Editing a minibinder against a chromosome segregation ATPase-like protein

The target is a chromosome segregation ATPase-like protein from Aphanothecaceae, possibly a single domain of it.

Target sequence: MNWYLVSCRPNKRDLFLKQLDFEIDKNQLGDLFLEKISPSDAMYKDMVLLQISDLSSARIHLKKIEQFQKIEARALSERQVQQFLG

Starting minibinder: SGKGGRTKEEEFAVSRLLYNESVIWASINKDLIEKWTWRLKNEKLGEEERREIESSLRKAKRIYRQAKKDVKVKRKDLQEAERALGLKLTP

Co-folded model of the target and the binder:
């Protein structure tokens, strides 16, 4: 399992997270999407850090969410996660 | 023994990890600069949102300048570790 950077449509991070929570509950994806962290710095306001067990499977579900834009395919190290949290 | 300090193999592994991290960090901040620049040029923004984006863009540019310097430093460190092991140098 790894941490990934996800980008949302402008000003839609809260809606994205609500839609993601709905997908997780509906399809029982708690073992796929393990953790979610929203960086507080304004420069990252449209970004979410997601801990994901399988990137290929996660992409399938993320693409269903209208507010989803992109997931960085290269996993973040723990140190890089801390850089986003500041 | 080499347990009191890093071996050449350990130095290579650390240098490769740090180089890869520096490349990812630079890439992320470059993408942020491009996204914010596009929004300022192409979207109709309220005054407050425009100011927030301009502030975020200035910060991302500052971070990116340092990130590019860090990539160059880490690339040289990795090449030095590769040379010490007789490996092909990372371009």
């Amino acid at each position: 399992m790894n941490w990934y950077l996800v980008s949302c449509r402008p000003n839609k991070r809260d809606l994205f997270l609500k839609q993601l929570d709905f997908e997780i509950d509906k399809n029982q994806l708690g073992d796929l999407f393990l953790e979610k962290i929203s960086p507080s710095d304004a420069m990252y306001k449209d970004m979410v850090l997601l801990q994901i067990s399988d990137l290929s499977s996660a992409r399938i579900h993320l693409k269903k969410i209208e507010q989803f834009q992109k997931i960085e395919a290269r996993a973040l190290s723990e140190r890089q996660v801390q850089q986003f949290l500041g | 023994s080499g347990k009191g300090g890093r071996t050449k193999e350990e130095e290579f592994a650390v240098s490769r990890l740090l180089y890869n991290e520096s490349v990812i960090w630079a890439s992320i901040n470059k993408d942020l600069i491009e996204k914010w620049t596009w929004r300022l040029k192409n979207e109709k923004l309220g005054e407050e949102e425009r100011r927030e984006i301009e502030s975020s863009l200035r910060k991302a540019k500052r971070i990116y300048r340092q990130a590019k310097k860090d990539v160059k430093v880490k690339r040289k460190d990795l090449q030095e570790a590769e040379r010490a092991l007789g490996l092909k140098l990372t371009p």

Every structure and outcome here comes from a computer prediction, with nothing measured in the lab.

1. R39L with E52D is predicted to be damaging. On the binder's first helix, Leu39 keeps arginine's contact with target Pro10. On the second, Asp52 gives up glutamate's salt bridge to target Lys45 and its packing against Ala42, perhaps because the shorter acid cannot reach. The starting sequence remains the working design.

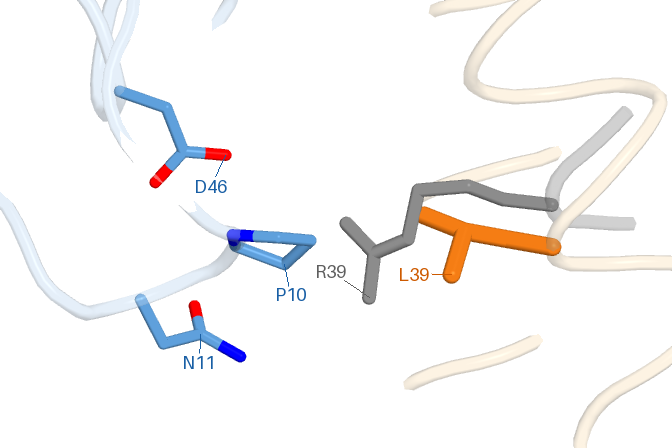
R39L near target Pro10, Asn11 and Asp46, with the old side chain gray, the new one orange and target residues blue. In every panel, a dashed line is a polar contact in that particular model; the text goes by what most predictions agree on, which may be fewer bonds.

2. D31E, R39K and E49N bring a large predicted loss. Binder Glu31 preserves the salt bridge to target Lys70, but Lys39 no longer rests on target Pro10. Neutral Asn49 loses both the salt bridge to target Lys45 and the hydrogen bond to Asn11. Even conservative-looking swaps can cost contacts.

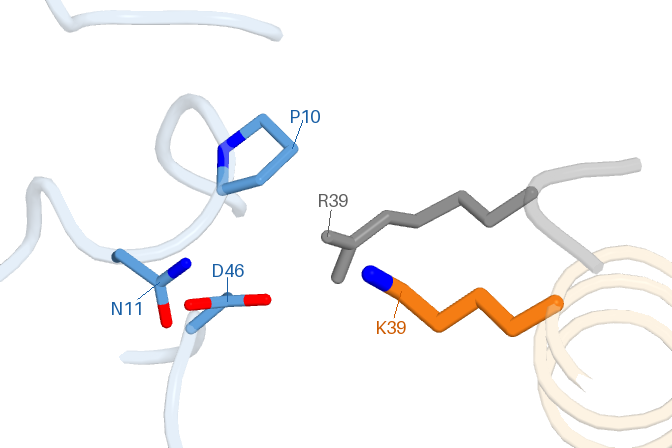
R39K with target Pro10, Asn11 and Asp46.

3. L18F, K35I and A60L make a poorer predicted binder. The new Phe18 and Ile35 only graze the target, like their predecessors, while Leu60 settles against target Met43. Elsewhere, binder Ile28 trades target Leu5 and Phe84 for Glu72, and binder Glu49 releases target Asn11. The added packing may not make up for those shifts.

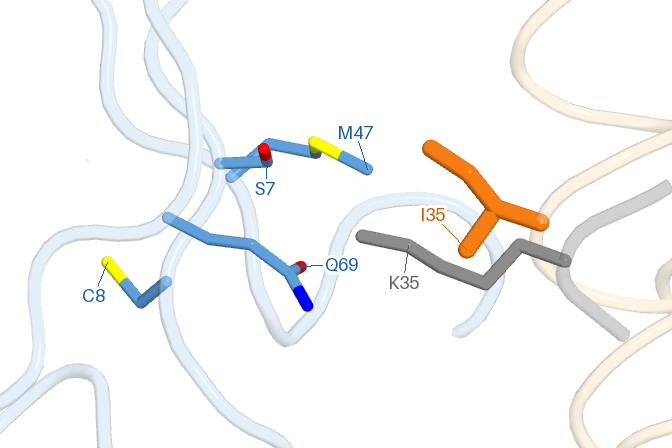
K35I among target Ser7, Cys8, Met47 and Gln69.

4. E21H with V23N is predicted to be severely damaging, and the model cannot place the binder with confidence. On the first helix, Glu21 had formed a salt bridge with target Arg79 and hydrogen bonds with Ser77 and Gln80, whereas binder Val23 only brushed target Arg74. That makes the missing acid the likelier cause.

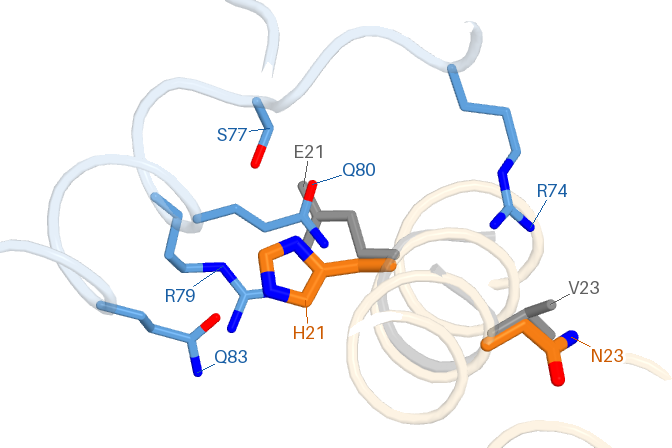
E21H and V23N, laid onto the earlier design's pose, with target Arg74, Ser77, Arg79, Gln80 and Gln83.

5. W25M, D31K and K59F produce a steep predicted loss, again without a reliable docked structure. The edits remove a broad ring from target Gln83 and Phe84, put a positive charge where the binder faced target Lys70, and take away the partner of target Asp41. Their individual costs cannot be separated.

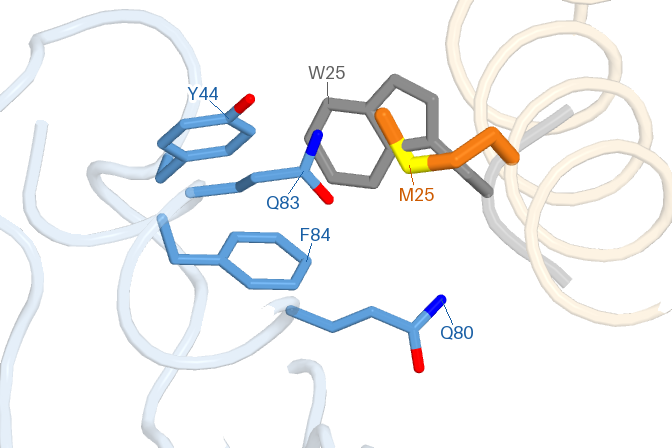
W25M, laid onto the earlier design's pose, beside target Tyr44, Gln80, Gln83 and Phe84.

6. L18E, E21A and E52K give a far poorer predicted binder, whose position on the target is uncertain. Binder Leu18 had made little contact, but alanine cannot replace Glu21's salt bridge to target Arg79. Lysine at binder position 52 would also be expected to repel target Lys45, which glutamate had attracted.

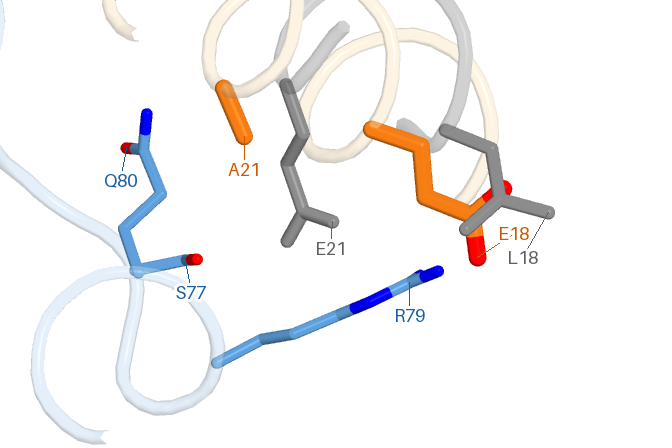
E21A and L18E near target Ser77, Arg79 and Gln80.

7. K59M is predicted to be tolerated, with no real change. On the second helix, methionine packs against target Met43 as the lysine did, though the salt bridge to target Asp41 disappears. That charge pair therefore looks dispensable. The working design keeps Lys59.

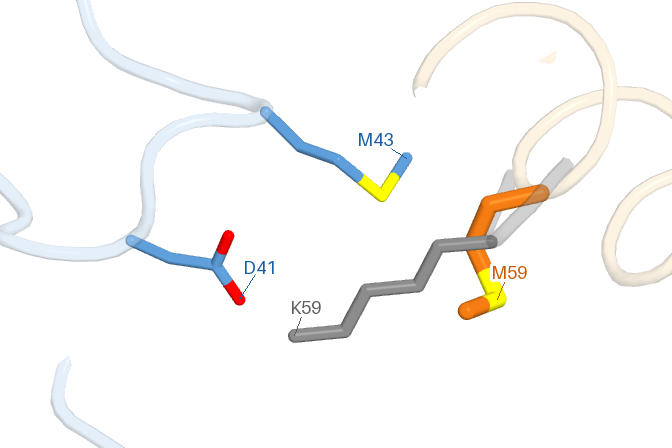
K59M beside target Asp41 and Met43.

8. D31Y with W36F is predicted to be advantageous. Binder Asp31 had paired with target Lys70 but sat near the like-charged Glu72. Tyrosine removes that likely repulsion, packs against target Ser7, Met47 and Lys70, and hydrogen-bonds to Ser7. Binder Phe36 rests on target Met43, which the tryptophan only skimmed. Either edit could be responsible, and both enter the working design.

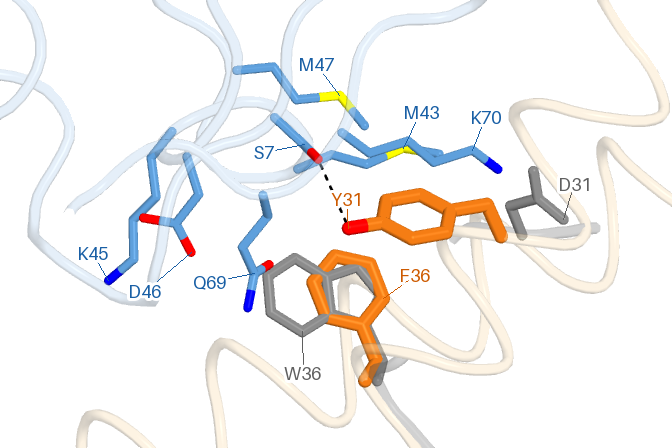
D31Y and W36F with target Ser7, Met43, Lys45, Asp46, Met47, Lys70 and Gln69.

9. E21D with E52G is a predicted loss. Binder Asp21 retains the salt bridge to target Arg79 and the hydrogen bonds, but no longer packs against Ser77. Gly52 abandons target Lys45 and Ala42, and glycine tends to loosen helices, so it may bear much of the cost.

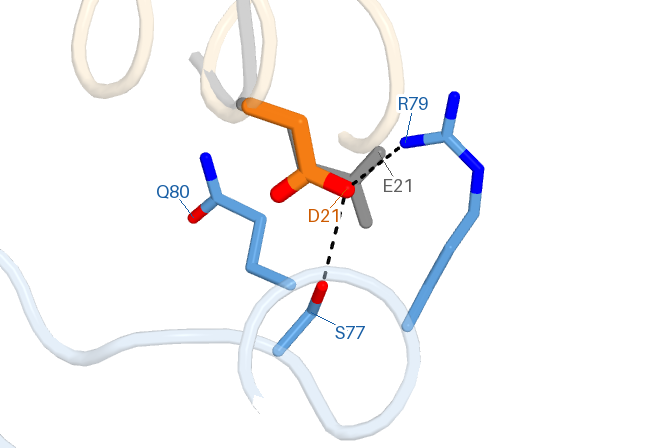
E21D facing target Ser77, Arg79 and Gln80.

10. For E21D, L32A and E43R, the predicted damage is heavy, and no dependable complex emerges. Binder Glu43, in a loop, had hardly reached target Pro10, and Asp21 still docked in the previous candidate. Suspicion falls on L32A, which trims a side chain lying against target Met43, Tyr44 and Met47, though it is never tested alone.

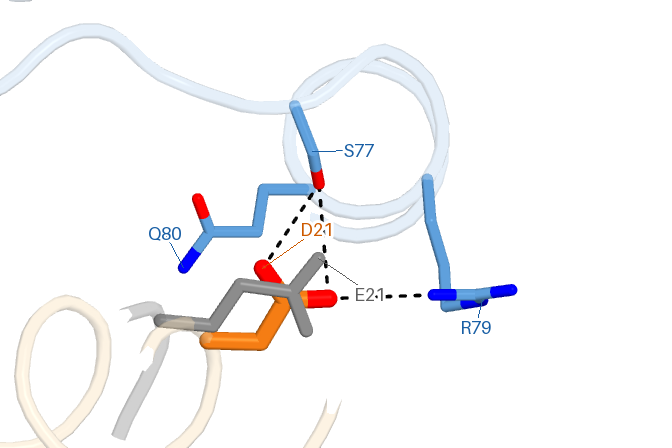
E21D with target Ser77, Arg79 and Gln80.

11. S56N leaves predicted binding about level. Asparagine leans on target Met43 just as serine did, suggesting that this spot on the second helix accepts either small polar residue. The working design stays as it is.

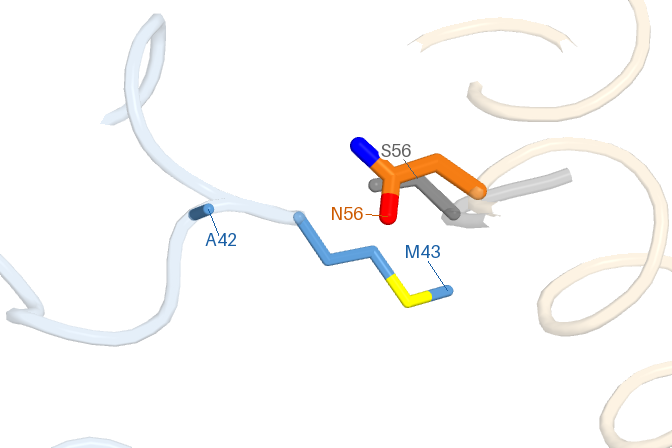
S56N next to target Ala42 and Met43.

12. E21M with V23L makes a much poorer predicted binder, with no trustworthy placement. Binder Val23 had been at the fringe of the interface. Methionine roughly matches Glu21 in length but cannot form its salt bridge with target Arg79, which suggests that shape alone is insufficient there.

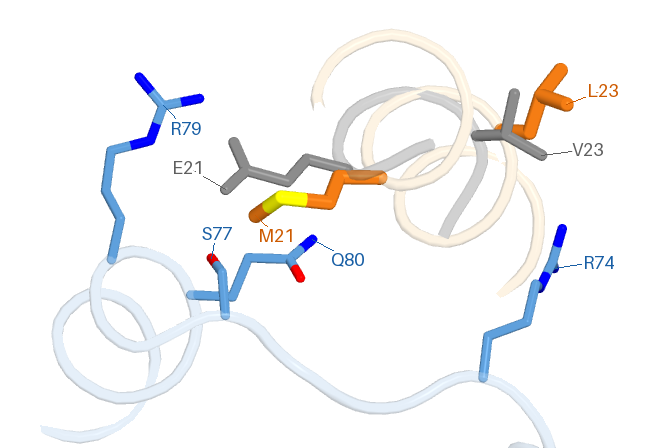
E21M and V23L, laid onto the earlier design's pose, near target Arg74, Ser77, Arg79 and Gln80.

13. R39S is predicted to be damaging. In the working design, binder Arg39 packs on target Pro10 and forms a salt bridge with Asp46, while little serine does neither. Binder Tyr31 also loses its hydrogen bond to target Ser7, and binder Glu52 its bridge to target Lys45. This lone edit suggests that arginine's reach and charge help steady the surrounding interface.

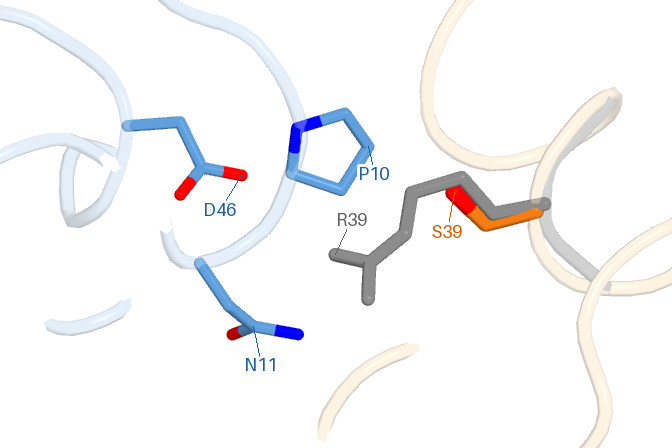
R39S near target Pro10, Asn11 and Asp46.

14. A large predicted loss follows E21P, Y31F and E49L, and the binding arrangement becomes uncertain. Proline removes the acid facing target Arg79 and may distort the first helix. Binder Phe31 lacks the hydroxyl that bonded to target Ser7, and Leu49 cannot hydrogen-bond to target Asn11. All could contribute.

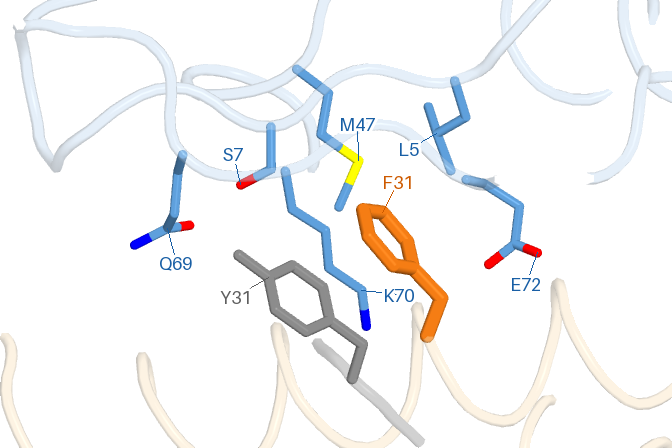
Y31F among target Leu5, Ser7, Met47, Gln69, Lys70 and Glu72.

15. I24T is a predicted gain and joins the working design. Threonine packs against target Arg74 as isoleucine did, so its own contacts do not explain the result. Nearby, binder Val23 now meets target Arg74, while binder Ser27 and Ile28 engage target Glu72. A smaller, more polar side chain may let the helix settle better against this charged surface.

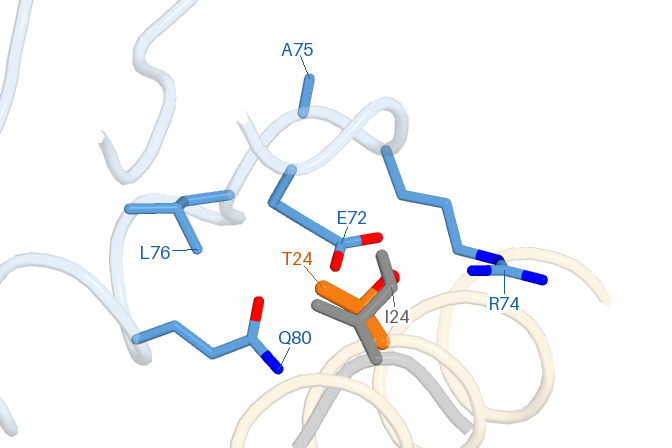
I24T with target Glu72, Arg74, Ala75, Leu76 and Gln80.

16. N20D, V23L and E48K yield a better predicted binder, and all are kept. Binder Leu23 continues to pack on target Arg74, Asp20 brings a complementary charge just within reach of it, and Lys48 makes no lasting contact. Binder Thr24 and Trp25 now pack against target Gln80, and Trp25 hydrogen-bonds to target Gln83. No single edit can be credited, but V23L's presence here points further to E21M as the trouble in candidate 12.

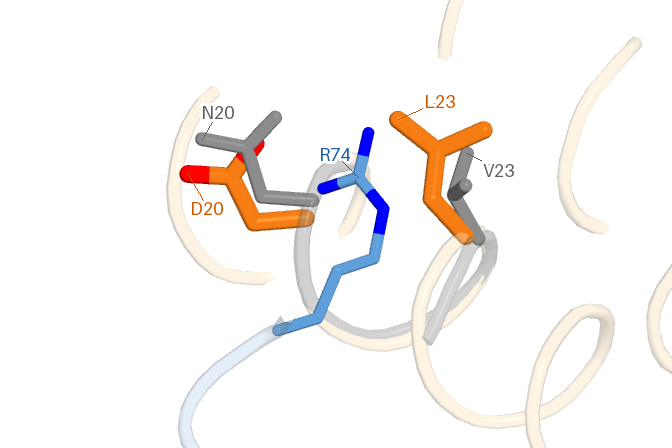
V23L and N20D beside target Arg74.

Candidate 16 is the best design overall. Carrying D31Y, W36F, I24T, N20D, V23L and E48K, it is a far better predicted binder than the starting design, and its interface is modelled with confidence.

Final sequence: SGKGGRTKEEEFAVSRLLYDESLTWASINKYLIEKFTWRLKNEKLGEKERREIESSLRKAKRIYRQAKKDVKVKRKDLQEAERALGLKLTP

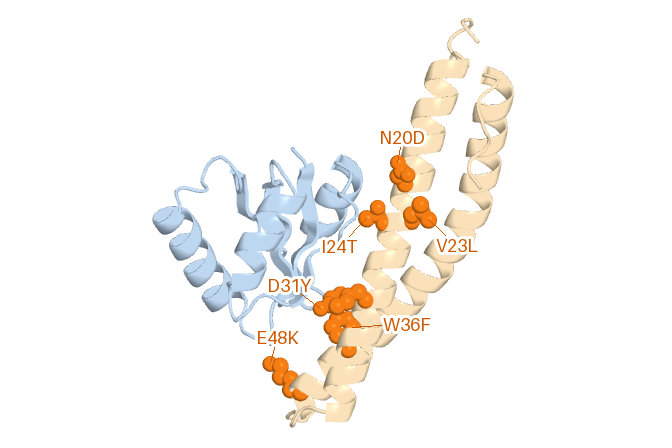
The final complex, with the target pale blue, the binder pale orange and side chains that differ from the start as orange spheres.

The predictions favor a first helix with glutamate at binder position 21, facing target Ser77, Arg79 and Gln80. Every candidate without an acid there loses its confident placement, although each also carries other edits. Further along, the models favor threonine over isoleucine at 24, beside target Arg74, and retain Trp25 and Ile28 against target Phe84. The binder's Tyr31, Leu32 and Phe36 supply aromatic and aliphatic packing around target Ser7, Met47 and Met43.

Long charged side chains complete the modelled interface: binder Arg39 for target Pro10 and Asp46, and binder Glu49 and Glu52 for target Lys45. Binder positions 56 and 59 look more forgiving, with both tested swaps preserving contact with target Met43. The predictions argue against replacing Arg39 with serine and, less directly, against removing the acid at 21, shrinking Leu32, or shortening or neutralizing the glutamates that face target Lys45.